How does a protein grip a helical surface where greasy side chains lie among charged and polar ones, beside a cysteine-rich loop with exposed backbone? Covering the greasy parts releases water, but each polar group buried along with them needs a new partner. This is the task facing a nanobody against a Post-SET domain-containing protein from Actinomycetota.

Target sequence: MSERERRIGLNEAVFREVNEHVESLSQGTDALSIVCECGELSCTERLFVSPAKYEAVRAHAALFLVAPGHVAADVEDVVERSDGFEIVRKHEGEAQQIAEETDPRR

Starting nanobody: QVQLVETGGGLVQAGGSLRLSCATSGFRISYSNVGWYRQAPGKERELVASIDQYGEINYADSVKGRFTISRDNAKNTISLEMNSLKPDDTAVYYCNIWTPRGLRLNNWGQGTQVTVSS

The predicted pose of the binder on its target:
């Protein structure tokens, strides 16, 4: 596993953890205001995602929510494009393993 | 809510040791940045020791070789072992958690007073 790939995965895991905290505080039937889960440390994007969509993503450890175009194509693929966000899936292998090891829901 | 509770401070003679503990709740610390800060009277709060999200440890020059930071992910606690204490180490010590990008999830705790007498 390259050091770049490891650091991207760990950064994404941190931001997923932040979003779990945001979701746990919501009273929500409304859209959640969450952070982009890309591995870029300078990213300031926020995403607006329905609670139902957020839960569907969190049900799978290899799925992450990112701002449009924030996919890291060498470690993940876009599997859904929506207005204001994309869902990415980690490639099988090491990228997926990091996502699974860091899963807040396991 | 993310909660931080610092314990382990006290009065100690120069050359002595203390072990500080930080109990955290409401957020898993496993992959976050964690650290200890201190604030002496009339001074700004300064970072003393940290473990980043990649596991890399950093110390302020003034404490390197004397202090050891550690993290227990299962207990969700952060510790600071302080040896060879000096009067200049006198301060209120605070733990904190932070994310990359500077996102704040918590307020500072009450801190724990460390007083080193000569």
């Amino acid at each position: 596993m390259s050091e770049r790939e490891r650091r991207i995965g760990l950064n994404e895991a941190v931001f997923r953890e932040v979003n779990e905290h945001v979701e746990s505080l919501s009273q929500g039937t409304d859209a959640l205001s969450i952070v982009c889960e890309c591995g870029e440390l300078s990213c300031t994007e926020r995403l607006f995602v329905s609670p139902a969509k957020y839960e569907a993503v969190r049900a799978h450890a290899a799925l992450f929510l990112v701002a449009p175009g924030h996919v890291a194509a060498d470690v993940e693929d876009v599997v859904e494009r929506s207005d204001g966000f994309e869902i990415v899936r980690k490639h099988e292998g090491e990228a997926q393993q990091i996502a699974e090891e860091t899963d807040p829901r396991r | 809510q993310v909660q931080l509770v610092e314990t382990g401070g006290g009065l100690v003679q120069a050359g002595g040791s203390l072990r500080l503990s930080c109990a955290t709740s409401g957020f898993r610390i496993s992959y976050s940045n964690v650290g200890w800060y201190r604030q002496a009277p009339g001074k700004e709060r300064e970072l003393v020791a940290s473990i980043d999200q990649y596991g890399e440890i950093n110390y302020a020059d003034s404490v390197k070789g004397r202090f050891t930071i550690s993290r227990d992910n299962a207990k969700n606690t952060i510790s600071l072992e302080m040896n060879s204490l000096k009067p200049d180490d006198t301060a209120v010590y605070y733990c904190n958690i932070w994310t990359p990008r500077g996102l704040r999830l918590n307020n500072w705790g009450q801190g724990t007073q460390v007083t080193v007498s000569s």

All structures and binding changes here are computational predictions, not measurements. Residues are numbered sequentially along each chain, without an antibody numbering scheme. Every swap is made in the binder, on the best design so far, called the baseline.

Problem. The first design swaps F to Y at position 27 and L to Y at position 105. In CDR1, F27 rests on target E17, V18 and H21, while L105 in CDR3 touches target V18. How do two tyrosines fare?

Solution. Predicted affinity is much lower, and the starting sequence remains the baseline. No reliable bound structure emerges, so contacts cannot explain the loss or assign it to either swap.

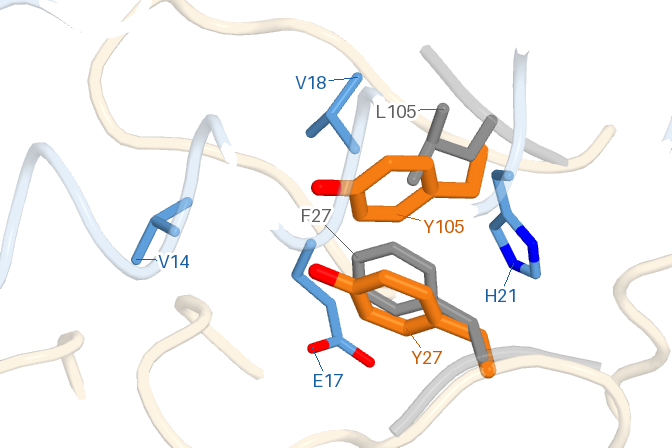
F to Y at position 27 and L to Y at position 105 near target E17, V18 and H21, with old side chains gray, new ones orange and target residues blue. Each close-up shows one of several predicted models, with close polar atoms joined by dashes; a bond that most other predictions lack is treated as absent in the text.

Problem. Binder Q53, in CDR2, hydrogen bonds to target N11 and lies against V14. What follows from Q to Y at position 53?

Solution. The calculation strongly disfavors it. The tyrosine keeps both partners, but neighboring binder Y54 loses its packing on target N11 and its backbone hydrogen bond to R6. In this setting, the new ring may unsettle its neighbor.

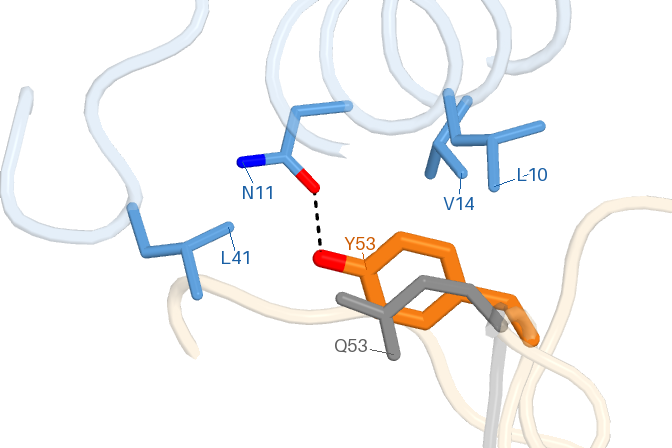
Q to Y at position 53, beside target L10, N11, V14 and L41.

Problem. Binder Y31 in CDR1 touches target L10 and T102, and binder T99 in CDR3 touches target V14 and V18. What do Y to L at position 31 and T to V at position 99 do?

Solution. Predicted affinity rises, and both swaps enter the baseline. L31 meets target A13, V14, E17 and T102, while V99 keeps the threonine's partners. Binder L103 gains target V18 and V35, although the hydrogen bonds from binder Q53 to target N11 and binder Y54 to target R6 disappear. Hydrocarbon side chains plausibly suit the target's valines better than hydroxyl-bearing ones, but neither swap can be credited alone.

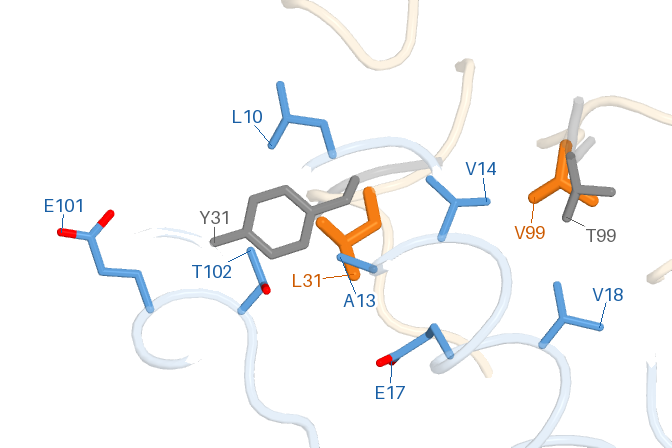
Y to L at position 31 and T to V at position 99, among target L10, A13, V14, E17, V18 and T102.

Problem. Consider G to D at position 26 with Y to V at position 54. G26 in CDR1 grazes target H21. Y54 in CDR2 covers target R7, L10 and N11 and hydrogen bonds to N11. What is the effect?

Solution. This design is a much poorer predicted binder. D26 makes a backbone hydrogen bond to target H21, but V54 hardly reaches target R7. Two salt bridges vanish, binder R28 to target E17 and binder E56 to target R7. Valine is probably too short to replace the ring, though the aspartate may share the blame.

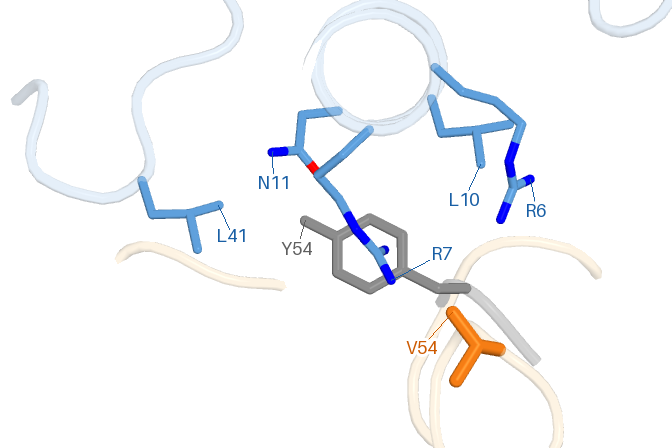
Y to V at position 54, near target R6, R7, L10 and N11.

Problem. Binder R104, in CDR3, has no lasting contact with the target. What happens with the charge reversal R to E at position 104?

Solution. Predicted affinity is essentially unchanged, and the baseline keeps arginine. Glutamate finds no steady partner either, which probably explains the indifference.

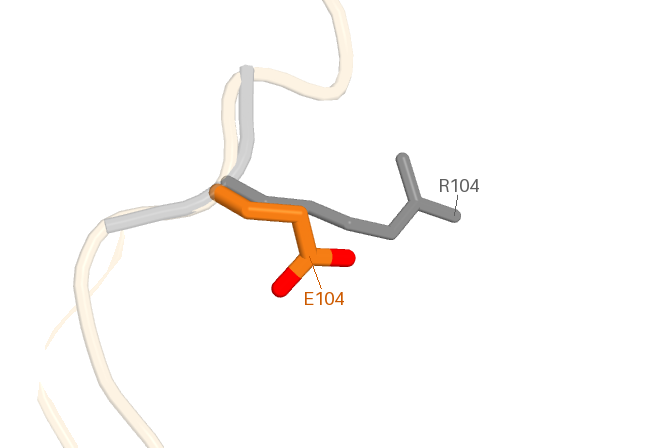
R to E at position 104, with no target residue near enough to draw.

Problem. A design combines Y to E at position 54 with R to L at position 101. Y54 lies on target R7, L10 and N11. Binder R101, in CDR3, sits against target F15, L41 and C43 and hydrogen bonds to the backbone of C36, C38, E40 and C43. How does it compare?

Solution. Predicted affinity falls steeply, and the model cannot place the binder with confidence. Leucine's side chain cannot donate hydrogen bonds, a likely cost, but there are no contacts to confirm this or separate the swaps.

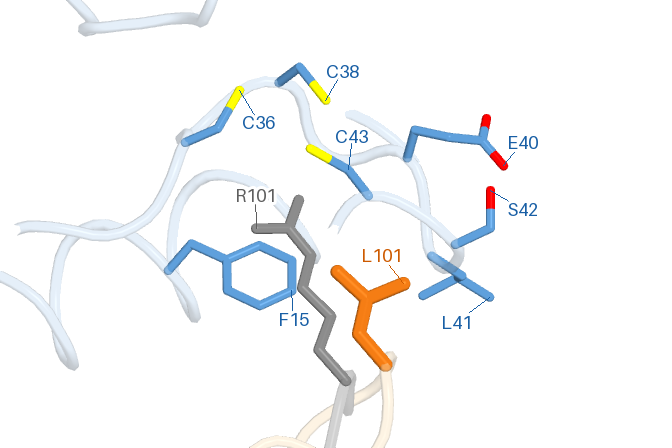
R to L at position 101, with target F15, C36, C38, E40, L41 and C43.

Problem. Binder R28, in CDR1, lies along target E17, forms a salt bridge with it and hydrogen bonds to the backbone of target T102. How does R to H at position 28 fare?

Solution. The swap is expected to reduce affinity. Histidine touches and hydrogen bonds to target E17, but the salt bridge and backbone bond are gone. Shorter and mostly neutral, it seems unable to serve both partners.

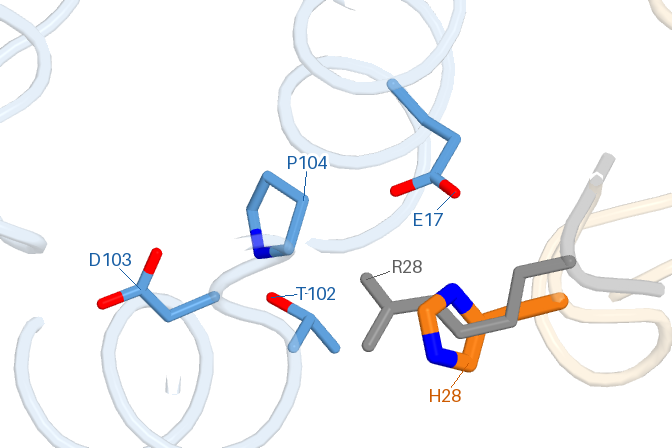
R to H at position 28, near target E17, T102, D103 and P104.

Problem. With L31 and V99 in the baseline, binder Q53 only brushes target N11, V14 and L41. What does Q to Y at position 53 do here?

Solution. The design is a better predicted binder and becomes the baseline. Y53 lies against target L10, N11 and V14 and hydrogen bonds to N11, while binder Y54 regains its backbone bond to target R6. The same swap is strongly disfavored in the starting sequence, so its value depends on position 31, 99 or both. Perhaps removing the binder's Y31 ring frees room beside target L10.

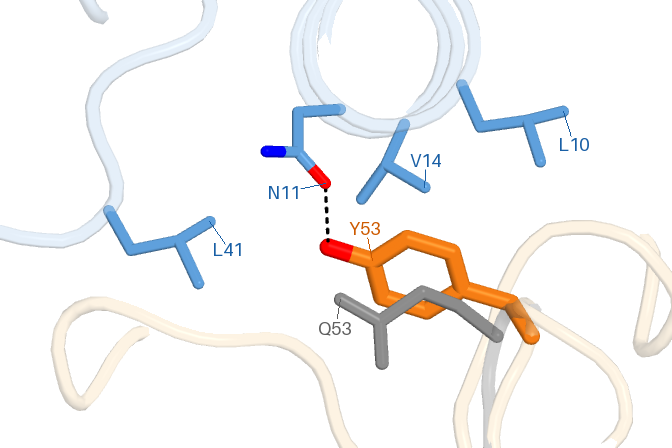
Q to Y at position 53, beside target L10, N11, V14 and L41.

Problem. Binder F27 touches target E17, V18 and H21, and binder Y54 engages target R6, R7, L10 and N11. What comes of F to L at position 27 plus Y to Q at position 54?

Solution. Predicted affinity is lower. L27 keeps target E17 and H21 but misses V18, Q54 only skims target R7 and L10, and binder E56 loses its salt bridge. Lost coverage at position 54 is a likely cause, though the pairing leaves this open.

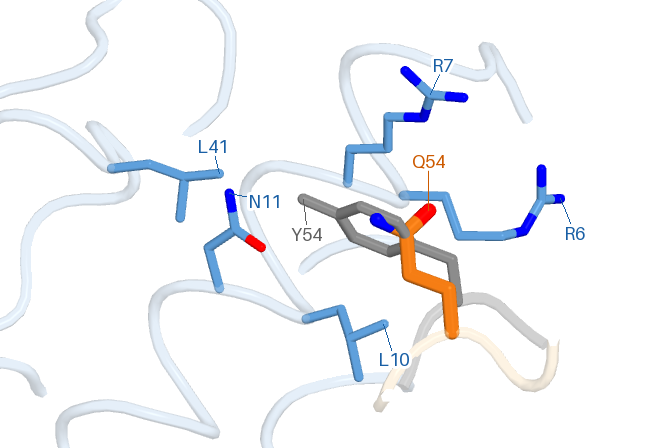
Y to Q at position 54, near target R6, R7, L10 and N11.

Problem. Binder L103, in CDR3, now rests on target F15 and V35. What is the result of L to Y at position 103?

Solution. The calculation has no real preference, so leucine stays. Tyrosine keeps both contacts and adds target V18. An extra contact evidently need not raise predicted affinity.

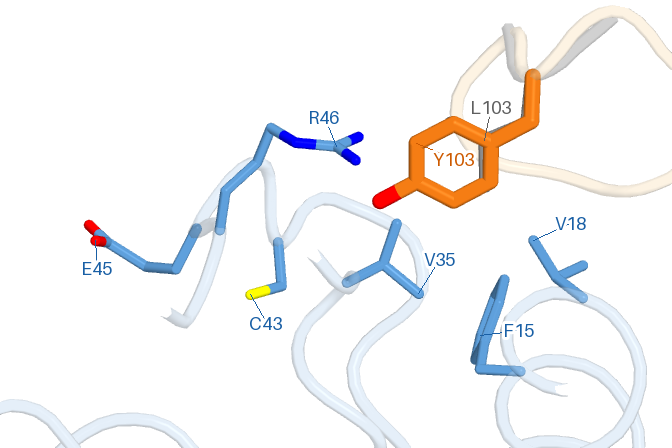
L to Y at position 103, with target F15, V18 and V35.

Problem. The next design swaps F to H at position 27, where the phenyl ring meets target E17, V18 and H21. How does it compare?

Solution. Predicted affinity holds about level, and the baseline keeps phenylalanine. Histidine retains only target E17, suggesting that this position's other contacts contribute little.

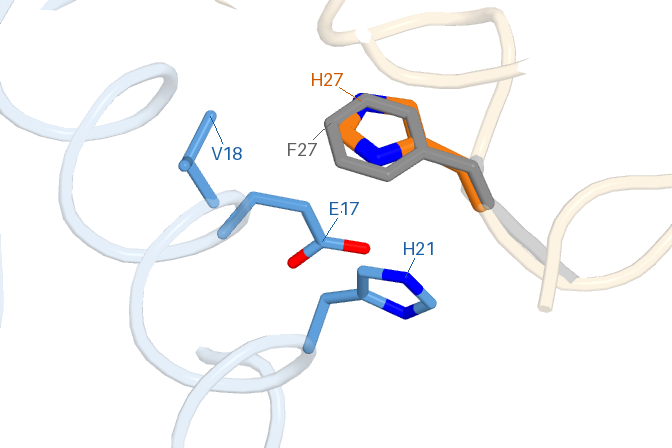
F to H at position 27, beside target E17, V18 and H21.

Problem. Binder Y53 covers target L10, N11 and V14, and binder P100 in CDR3 sits on target F15 and L41. What about Y to H at position 53 with P to W at position 100?

Solution. The pair is expected to reduce affinity greatly. H53 keeps the hydrogen bond to target N11 and touches L10, V14 and L41, but W100 holds only target L41. Binder L31, R101 and L103 each lose a hydrophobic contact. Bulky tryptophan may distort CDR3, although neither swap is tested alone.

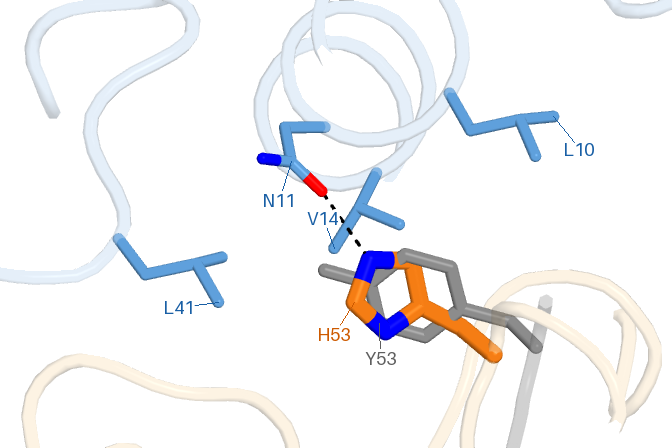
Y to H at position 53, near target L10, N11, V14 and L41.

Problem. Binder R28 links target E17 and T102, while binder R101 bonds to the backbone of the target's cysteine-rich loop. What follows from R to N at position 28 and R to K at position 101?

Solution. This is a poorer predicted binder. N28 merely touches target E17. K101 preserves the packing on target F15, L41 and C43 but hydrogen bonds only to C36. Either loss could matter: asparagine lacks arginine's charge, and lysine lacks its broad fan of hydrogen bond donors.

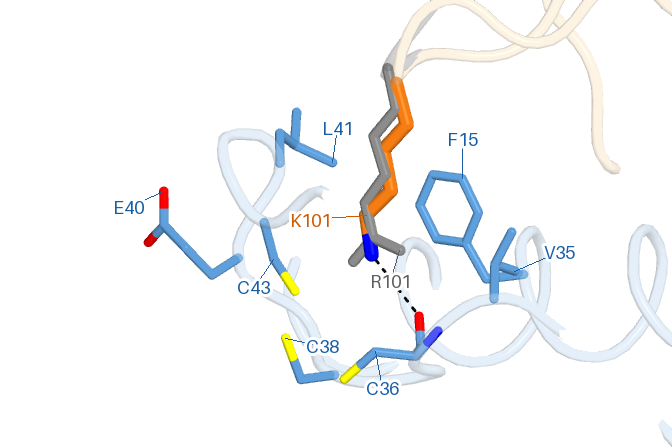
R to K at position 101, with target F15, C36, C38, E40, L41 and C43.

Problem. Take G to Y at position 26 with R to W at position 101. The glycine just reaches target H21, and the arginine engages target F15 and the loop. What happens?

Solution. Predicted affinity falls sharply. Y26 finds no stable partner, W101 only grazes target V18, and binder V99 leaves target V14 and V18. Losing the loop hydrogen bonds probably lets the binder shift, though position 26 may contribute.

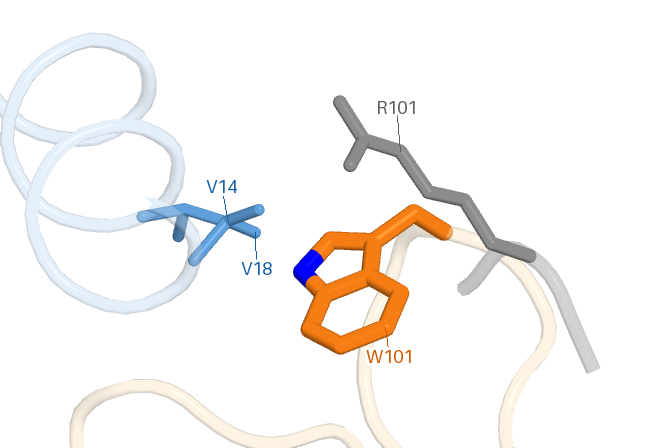
R to W at position 101 near target V14 and V18, with the old binder laid onto the new pose.

Problem. Binder R28 pairs with target E17 and the backbone of target T102. How does R to Y at position 28 fare?

Solution. It is heavily disfavored by the calculation. No trustworthy pose is available to show why, though a neutral ring could not keep the salt bridge.

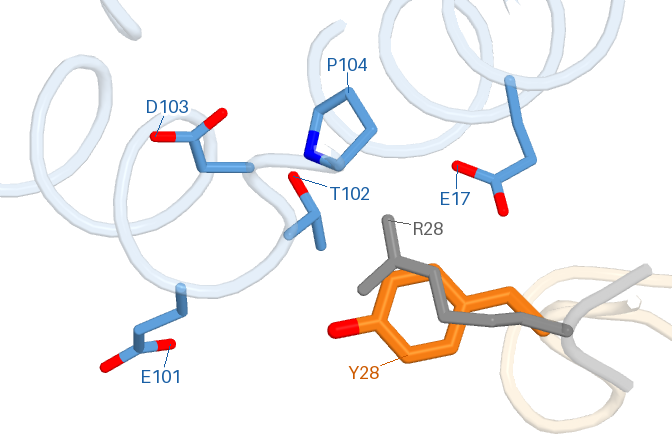
R to Y at position 28 near target E17 and T102, with the variant laid onto the earlier design's pose.

Problem. Binder Y54 spans target R7, L10 and N11, with hydrogen bonds to R6 and N11. What does Y to E at position 54 do alone?

Solution. Predicted affinity falls. E54 forms a salt bridge with target R7, but binder E56 loses its own, and the tyrosine's contacts disappear. The design appears to trade one ion pair for another while giving up the ring's packing.

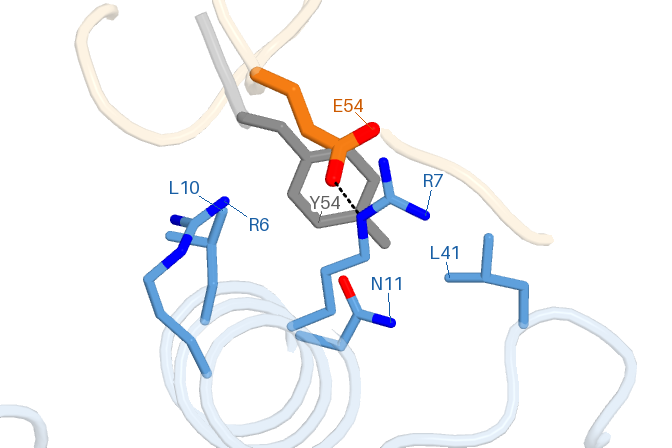
Y to E at position 54, near target R6, R7, L10 and N11.

Problem. Binder Y53 contacts target L10, N11 and V14, and binder V99 contacts target V14 and V18. What is the effect of Y to D at position 53 with V to A at position 99?

Solution. Predicted affinity is far lower. Both smaller side chains scarcely reach the target, and binder Y54 loses its backbone bond to target R6. Together the swaps probably leave the helix's hydrophobic face poorly covered.

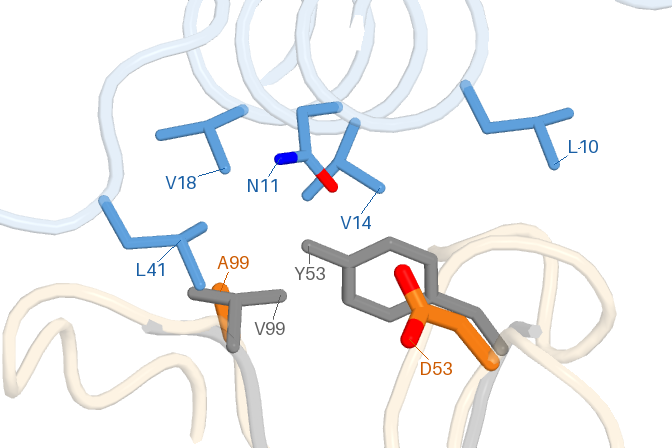
Y to D at position 53 and V to A at position 99, with target L10, N11, V14, V18 and L41.

The best design overall carries Y to L at position 31, Q to Y at position 53 and T to V at position 99. It is a much better predicted binder than the start, and its interface is modelled with confidence.

Final sequence: QVQLVETGGGLVQAGGSLRLSCATSGFRISLSNVGWYRQAPGKERELVASIDYYGEINYADSVKGRFTISRDNAKNTISLEMNSLKPDDTAVYYCNIWVPRGLRLNNWGQGTQVTVSS

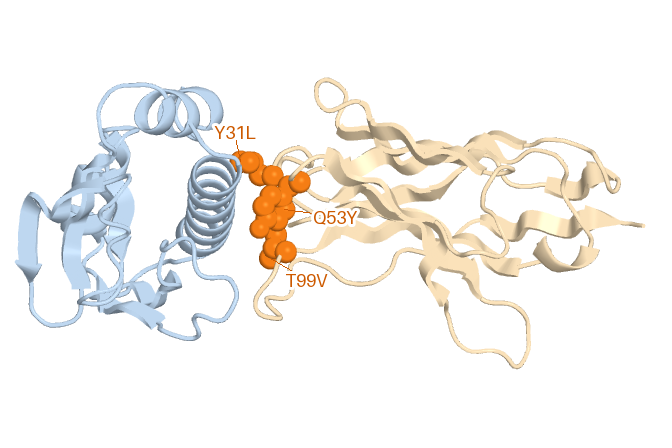
The final complex, with the target pale blue, the binder pale orange and side chains that differ from the start as orange spheres.

Against this target, the predictions favor a hydrophobic center flanked by arginines. Binder L31 and V99, favored as a pair, cover the helix around target V14, while binder P100 and L103 meet target F15. Tyrosines at binder positions 53 and 54 combine packing on target L10 with hydrogen bonds to N11, although Y53 is favored only once that pair is present. Binder R28 supplies charge and reach for target E17 and T102. Binder R101 supplies hydrogen bonds to the target's loop backbone, though the evidence for it comes only from paired swaps.

The calculation tolerates histidine at binder position 27, tyrosine at 103 and glutamate at 104, without gain. It disfavors designs that replace R28 or R101, shrink Y53 or Y54, or include alanine at 99 or tryptophan at 100, and it does not reward a new salt bridge gained at the expense of an existing one and a well-placed ring.